# Editing an antibody against UPF0434 protein sS8_1138

The target is UPF0434 protein sS8_1138, from Gammaproteobacteria.

Target sequence: MDRKLLEILVCPICKGELLFRREQQELICKADRLAYPIRDDIPVMLENEARRISLEEYDALSVQG

Starting antibody Fv, numbered sequentially along each chain: VH: EVQLVQSGAEVKKPGSSVKVSCKASGGTDNNYLLSWVRQAPGQGLEWMGGIIPIIDTANYAQKFQGRVTITADESTSTAYMELSSLRSEDTAVYYCARLNVVILDPTIWGQGTLVTVSS VL: NFMLTQPHSVSESPGKTVTISCTRSSGRLPPILLYWYQQRPGSAPTTVIYRGSERPSGVPDRFSGSIDSSSNSASLTISGLKTEDEADYYCQSYDYSKFAWVFGGGTKLTVL

Co-folded model of the target and the binder:
Amino acid sequence: MDRKLLEILVCPICKGELLFRREQQELICKADRLAYPIRDDIPVMLENEARRISLEEYDALSVQG
Amino acid sequence: EVQLVQSGAEVKKPGSSVKVSCKASGGTDNNYLLSWVRQAPGQGLEWMGGIIPIIDTANYAQKFQGRVTITADESTSTAYMELSSLRSEDTAVYYCARLNVVILDPTIWGQGTLVTVSS
Amino acid sequence: NFMLTQPHSVSESPGKTVTISCTRSSGRLPPILLYWYQQRPGSAPTTVIYRGSERPSGVPDRFSGSIDSSSNSASLTISGLKTEDEADYYCQSYDYSKFAWVFGGGTKLTVL
């Protein structure tokens, strides 16, 4: 993922910061509890394509930062 | 809804340069890619290059590398394309077109600017 | 780098259905990056399909887009053809890493 591209990627719902999870190939909005997939190095920043994050996963992300 | 309005038609001599403007009006986000696309008479669409202003990144088609410069002025919501060393085969309609690179929304096109290069 | 290949022209009668193909020369065609434009004579292009199969507001539902991964191609399908659909149609995709645009050569649709 290009660093310059990461600078402009924001959650399309709340415009908040995204957490990049390289191993999972996801961009996570903690505020909306959504994980947007990265497919073929293309961020799919669409709510209907995002995985919803459980409260358990959300709590785990808070520890990692 | 964003609208793109381009500068007016131009008649140029070979060897000169042309600079076409593209002003965005209406609701504006800053996550956009703005491209310049030209169309010679009776021909298809040809991508020249584009810019993502928020990250100050411009890329150009190899055919135009060295002759084209694409810039943006965020304060006026205006992008520019300058093509130098003009030749008769540069006679075309020049379009600006843009989309949001985050959500990949529908492309919005300017009305086009006819540039005629004649001796 | 890749190319997008379209038929040069297609024709069909009013009320019928036409399909315009767009084949990518190398590498997988990502559906989310596939766009279709309509250009009537003397006018700027307008978007009729984006993200492979979605229609912008105002585009009739008789316009549809699809991707066939097995042939690495996209299709624009126009049903219930009207004479106003007579136009040039372009497919377009991106080299996303460079945000470089790639257009197909265009297809002239004639409605007889």

However plausible they seem, all structures and binding effects here are computed predictions, not measurements.

## 1. Heavy-chain 55 and light-chain 99

Heavy-chain I55 rests against target K4 and I8, and light-chain F99 against target L5. What happens with I to N at position 55 and F to Y at position 99?

The predicted effect is strongly negative, and the starting design remains the incumbent. The model cannot place this variant reliably. Both edits bring polarity to largely nonpolar contacts, a possible cause, though their effects cannot be separated.

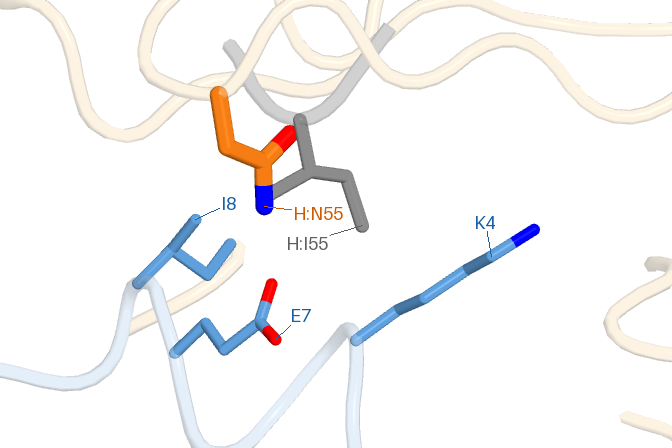
Heavy-chain I to N at position 55 near target K4, E7 and I8, with the old side chain gray, the new one orange and target residues blue. Only one of the repeated predictions is pictured each time, with dashes for its possible hydrogen bonds; the text counts only contacts that most of the models share.

## 2. Heavy-chain 31 and light-chain 99

What if light-chain F to Y at position 99, beside target L5, comes instead with heavy-chain N to S at position 31, where the asparagine only grazes target I8?

This variant is far inferior by the score and has no dependable binding arrangement. Suspicion falls on the tyrosine hydroxyl shared with variant 1, but neither variant tests it alone.

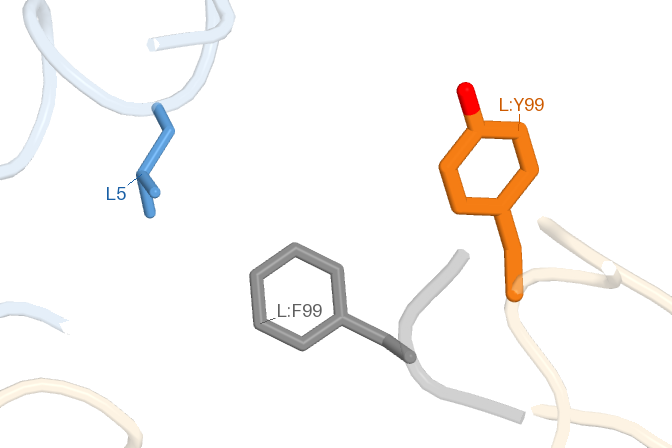
Light-chain F to Y at position 99 near target L5, overlaid on the incumbent's pose.

## 3. Heavy-chain 52 and 55

Heavy-chain I52 brushes target I8, while heavy-chain I55 lies against target K4 and I8. How does the design take I to V at position 52 with I to F at position 55?

It is less likely to bind, by the model. V52 has no lasting contact, and F55 adds target L5 to its partners. However, the antibody shifts, separating heavy-chain V102 from target M45 and light-chain F99 from target L5. The larger ring may gain its contact at the expense of the wider fit.

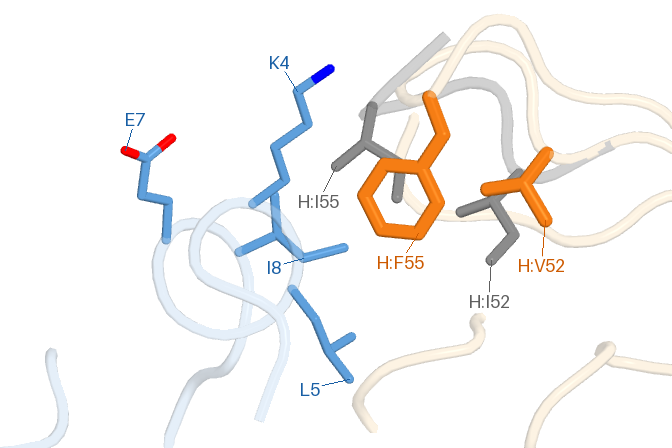
Heavy-chain I to F at position 55 and I to V at position 52, with target K4, L5, E7 and I8.

## 4. Light-chain 32 and 51

In the light chain, I32 meets target V44 and R51 leans on target L46. What follows from I to L at position 32 and R to T at position 51?

The pair is predicted to be very harmful, leaving no trustworthy pose. Leucine branches differently and threonine is much shorter than arginine, so either might spoil the packing.

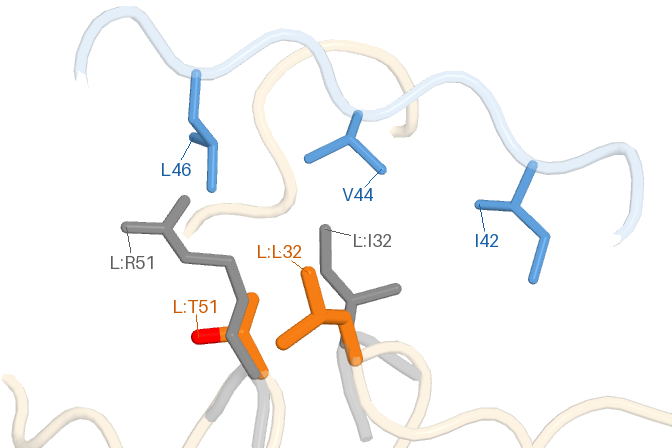
Light-chain I to L at position 32 and R to T at position 51, overlaid on the incumbent's pose with target I42, V44 and L46.

## 5. Light-chain 32

How does a single edit fare at that contact with target V44, light-chain I to D at position 32?

By the model, binding becomes far less likely, and the antibody's placement is uncertain. Aspartate probably suits this hydrophobic patch poorly, since burying a charge means stripping away its water.

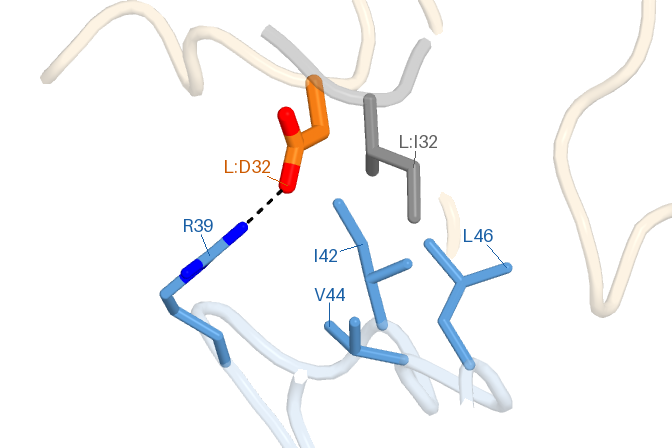
Light-chain I to D at position 32, with target R39, I42, V44 and L46.

## 6. Light-chain 32 and 96

Light-chain I32 covers target V44, and light-chain Y96 nestles among target L5, I42 and P43. What comes of I to N at position 32 with Y to F at position 96?

A large negative effect is predicted, with no convincing complex. Asparagine is neutral but polar, so the result fits a need for nonpolar packing at position 32, although the lost tyrosine hydroxyl could also matter.

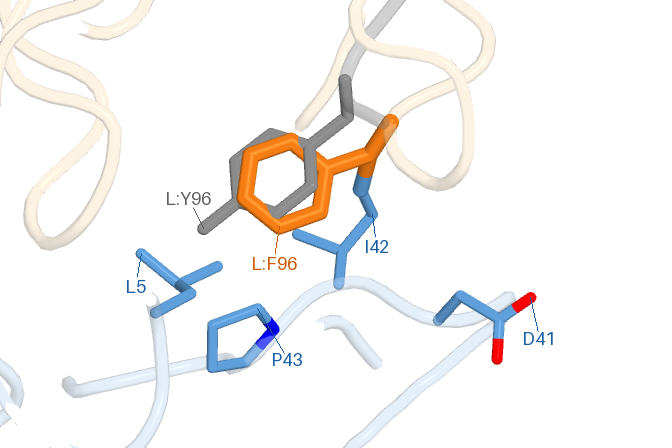
Light-chain Y to F at position 96, with target L5, D41, I42 and P43.

## 7. Light-chain 30 and 99

Light-chain P30 sits on target I42, and light-chain F99 on target L5. What should we expect from P to G at position 30 and F to H at position 99?

By the score, the variant is far inferior, and its contacts cannot be read with confidence. Glycine may loosen a loop that proline holds in shape, or histidine may be too polar a partner for leucine.

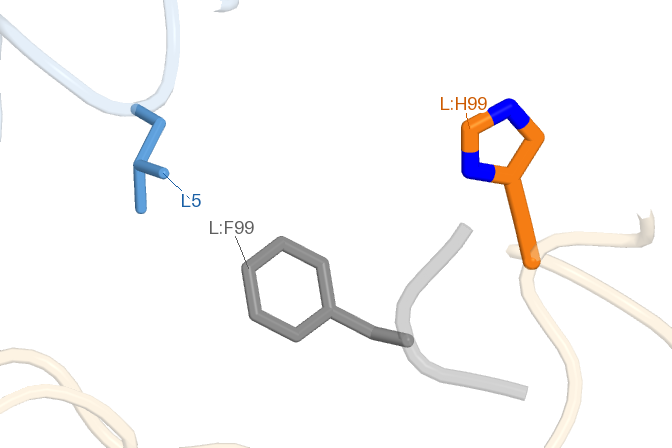
Light-chain F to H at position 99 beside target L5, overlaid on the incumbent's pose.

## 8. Heavy-chain 103 and light-chain 28

Heavy-chain I103 skims target P12, M45 and L46, while light-chain R28 forms a salt bridge with target D40. Where do I to V at position 103 and R to Y at position 28 lead?

Together they are predicted to be very harmful, and no clear pose emerges. Tyrosine cannot supply the bridge's positive charge and valine shortens an already marginal reach, so both are plausible causes.

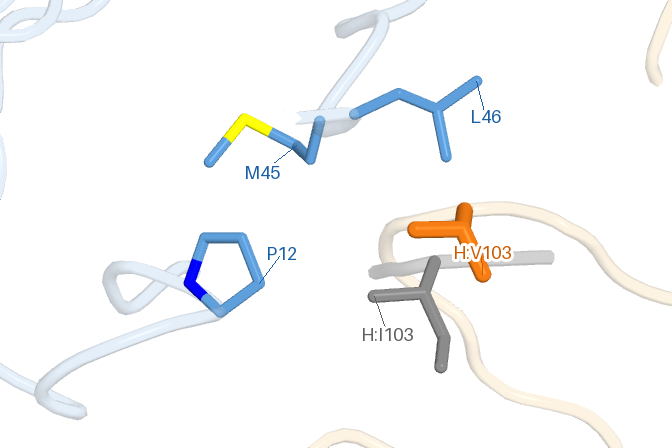
Heavy-chain I to V at position 103, with target P12, M45 and L46.

## 9. Heavy-chain 52 and light-chain 51

Heavy-chain I52 just reaches target I8, and light-chain R51 lies along target L46. What about I to T at position 52 with R to Y at position 51?

This variant is far less likely to bind, by the model, which finds no reliable fit. A rigid ring may not follow the flexible arginine's path, though the polar threonine could contribute too.

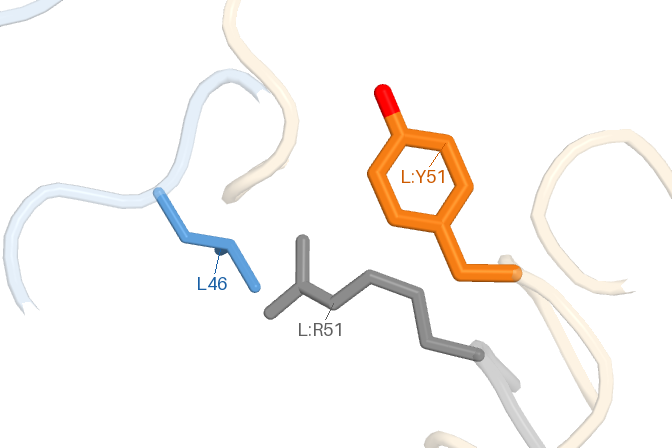
Light-chain R to Y at position 51, with target L46.

## 10. Heavy-chain 32 and light-chain 101

Neither heavy-chain Y32 nor light-chain W101 touches the target consistently. What is the effect of Y to N at position 32 and W to L at position 101?

The prediction is strongly negative, with no settled pose, so the starting design is still the incumbent. Direct contacts do not explain this. One or both aromatic residues may support the binding loops from within.

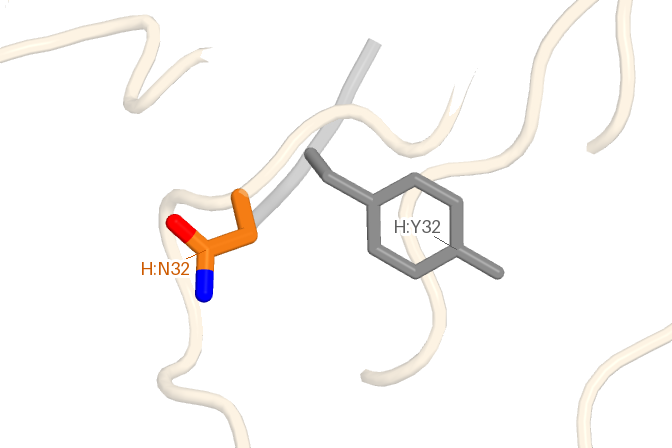
Heavy-chain Y to N at position 32, with no target residue near enough to draw.

## 11. Light-chain 31 and 97

Light-chain P31 and S97 also lack a regular partner on the target. How do P to R at position 31 and S to N at position 97 turn out?

The pair is predicted to be helpful, and this variant becomes the incumbent. R31 forms a salt bridge with target E49, while N97 hydrogen-bonds to the backbone of target D2 and D41. The longer side chains seem to reach previously unused polar groups, though neither edit can take sole credit.

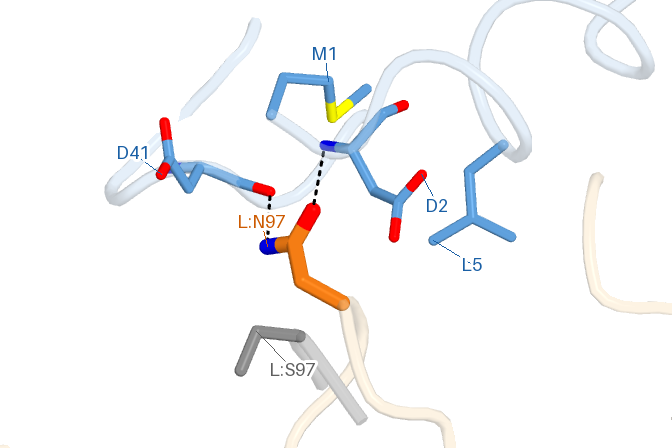
Light-chain S to N at position 97, with target M1, D2, L5 and D41.

## 12. Heavy-chain 31

In the incumbent, heavy-chain N31 makes only glancing contact with target I8 and V10. What does N to R at position 31 do?

The variant is superior by the score, and the edit is carried forward. R31 hydrogen-bonds to the backbone of target I8 and rests against target V10. Arginine probably suits the site because it combines a long stem for packing with a tip that donates hydrogen bonds.

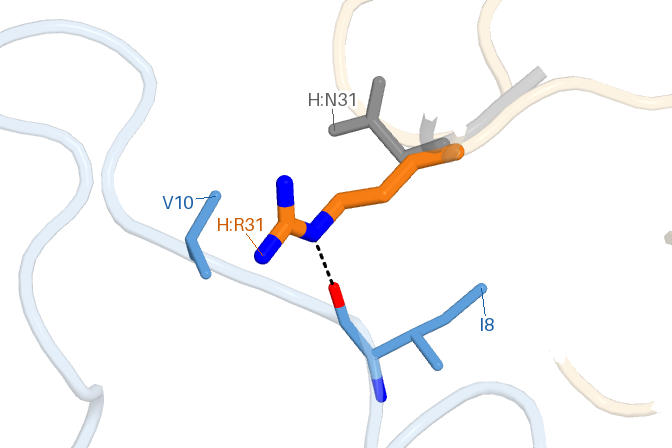
Heavy-chain N to R at position 31, with target I8 and V10.

## 13. Heavy-chain 31

Heavy-chain R31 now engages two hydrophobic target residues, I8 through its backbone and V10 by packing. What happens with R to I at position 31?

The predicted effect is strongly negative, so arginine stays. I31 packs against target I8 but loses the hydrogen bond and the V10 contact. Heavy-chain I55 and light-chain F99 regain packing on target I8 and L5, respectively. Meanwhile heavy-chain V102 leaves target L9, and light-chain N97 loses its packing on target D2 and its bond to target D41. Arginine may therefore help seat both chains.

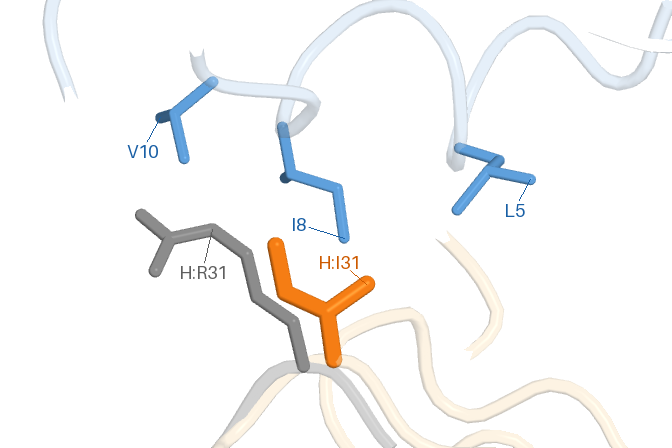
Heavy-chain R to I at position 31, with target L5, I8 and V10.

## 14. Heavy-chain 52

Heavy-chain I52 lightly touches target L5 and I8. How does the incumbent respond to I to A at position 52?

The edit is predicted to be harmful and is dropped. A52 still grazes target I8, and heavy-chain I55 and V101 gain packing there, as light-chain F99 does on target L5. Light-chain I32, however, loses target I42. These contacts offer no clear explanation; the isoleucine's bulk may support neighboring loops.

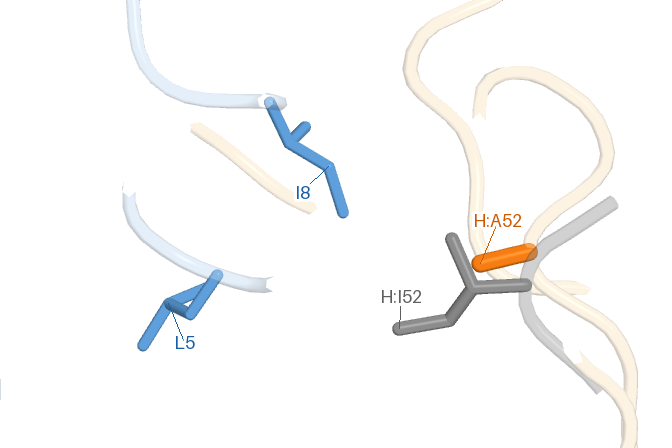
Heavy-chain I to A at position 52, with target L5 and I8.

## 15. Light-chain 51

Light-chain R51 is charged, yet its partner is the nonpolar target L46. What results from R to V at position 51?

Binding is less likely, by the model, and the incumbent stands. V51 makes no persistent contact, probably because it is too short. Heavy-chain V102 gains target V10 and P12 but loses M45, heavy-chain I103 gains target P12, and light-chain Y96 loses target I42. Being hydrophobic appears to count for little without the necessary reach.

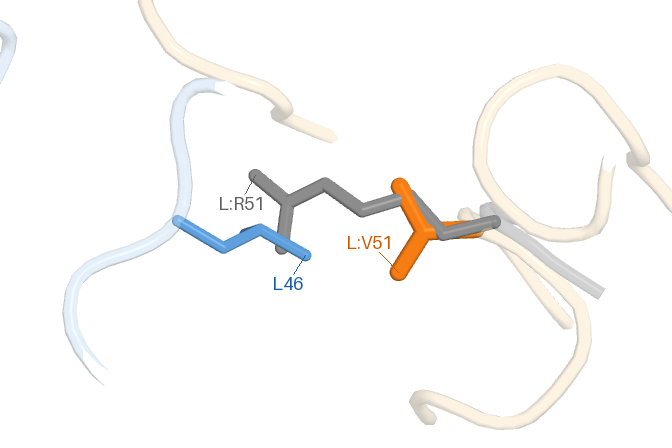
Light-chain R to V at position 51, with target L46.

## 16. Heavy-chain 31

Heavy-chain R31 bonds to the backbone of target I8 and lies against target V10. Methionine is also long and flexible, so how does R to M at position 31 compare?

It is far inferior by the score and is not kept. M31 packs against target I8 alone, and the gains and losses elsewhere repeat those seen with isoleucine. This suggests that length is insufficient without arginine's charged, hydrogen-bonding tip.

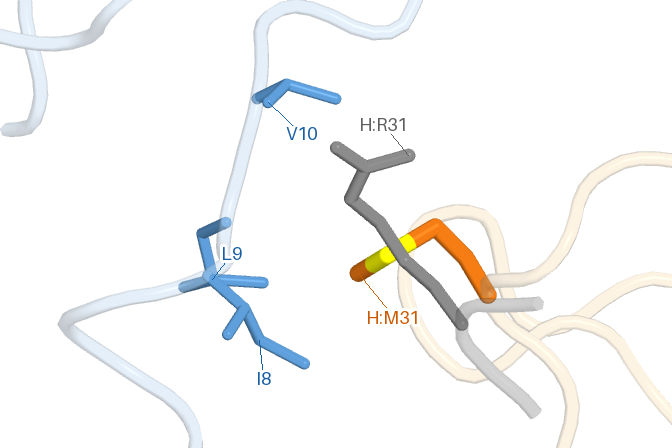
Heavy-chain R to M at position 31, with target I8, L9 and V10.

## 17. Heavy-chain 34 and 103

Heavy-chain L34 has no sustained target contact, and heavy-chain I103 only brushes target P12 and L46. What do L to D at position 34 and I to W at position 103 bring?

Their predicted effect is positive, giving a new incumbent. W103 spreads over target V10, P12 and K15 and hydrogen-bonds to the P12 backbone. Heavy-chain I55 regains target I8 and heavy-chain T57 bonds to target K4, while light-chain Y96 loses target I42. The broad indole ring seems to cover surface that isoleucine hardly reaches. D34 has no steady partner on the target, but an indirect contribution remains possible.

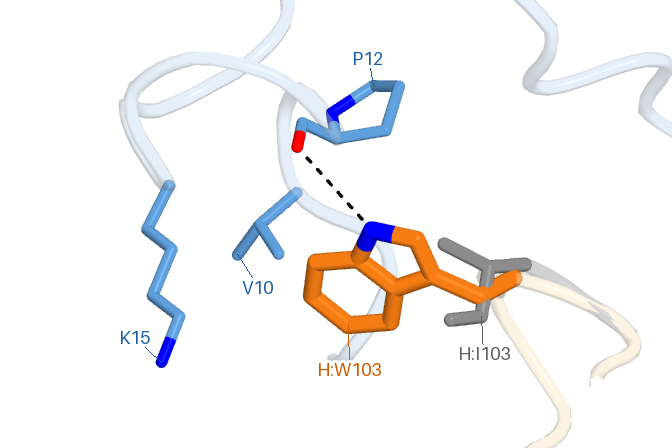
Heavy-chain I to W at position 103, with target V10, P12 and K15.

## 18. Light-chain 96 and 97

Light-chain Y96 rests on target L5 and P43. Its neighbor N97 lies against target M1 and D2 and bonds to the backbone of target D2 and D41. What happens with Y to F at position 96 and N to L at position 97?

The pair is predicted to be very harmful and is set aside. F96 keeps the same packing partners. L97 meets target M1 and D41 without either backbone bond, and heavy-chain T57 loses its bond to target K4. The missing hydrogen bonds are the likeliest cause, although the edit at position 96 cannot be cleared.

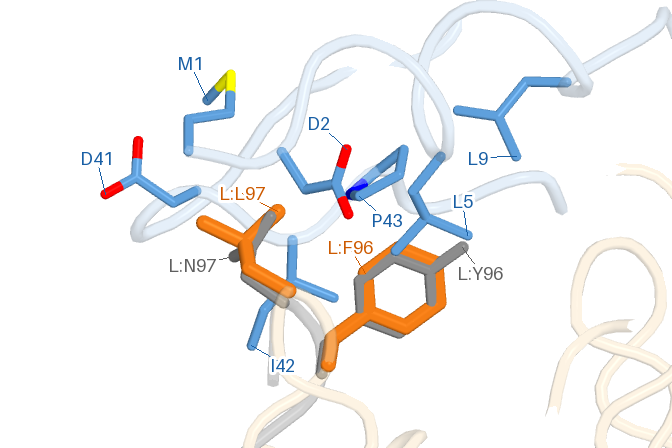
Light-chain Y to F at position 96 and N to L at position 97, with target M1, D2, L5, D41 and P43.

## What the predictions favor

The best design overall is variant 17, far superior to the start by the score. Its light chain carries P to R at position 31 and S to N at position 97. Its heavy chain carries N to R at position 31, L to D at position 34 and I to W at position 103.

Final sequence: VH: EVQLVQSGAEVKKPGSSVKVSCKASGGTDNRYLDSWVRQAPGQGLEWMGGIIPIIDTANYAQKFQGRVTITADESTSTAYMELSSLRSEDTAVYYCARLNVVWLDPTIWGQGTLVTVSS VL: NFMLTQPHSVSESPGKTVTISCTRSSGRLPRILLYWYQQRPGSAPTTVIYRGSERPSGVPDRFSGSIDSSSNSASLTISGLKTEDEADYYCQSYDYNKFAWVFGGGTKLTVL

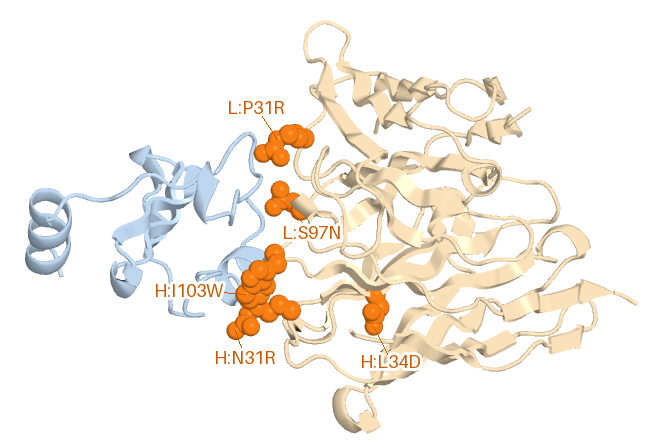
The whole final complex, with the target pale blue, the binder pale orange and side chains that differ from the start as orange spheres.

The predictions favor a hydrophobic interface secured by well-placed polar contacts. In the confidently modelled final complex, heavy-chain I54 and I55 cover target I8, and heavy-chain V102 meets target L9 and M45. Light-chain P30, I32 and L33 gather on target I42, with I32 also on V44, while light-chain Y96 covers target L5 and P43.

Around this packing, the favored side chains hydrogen-bond to the target's backbone: arginine at heavy-chain 31, tryptophan at heavy-chain 103 and asparagine at light-chain 97. The evidence is firmest for the arginine, the only one of these tested alone. Light-chain R28 and R31 supply positive charges for target D40 and E49, and heavy-chain T57 bonds to target K4.

Single edits argue against aspartate at light-chain 32, a purely nonpolar residue at heavy-chain 31, and shortening light-chain R51 or heavy-chain I52. Paired edits suggest, less certainly, avoiding added polarity at heavy-chain 55 and light-chain 99, and keeping the aromatic heavy-chain Y32 and light-chain W101. Above all, the predictions favor preserving the backbone hydrogen bonds over trading them for nonpolar contact alone.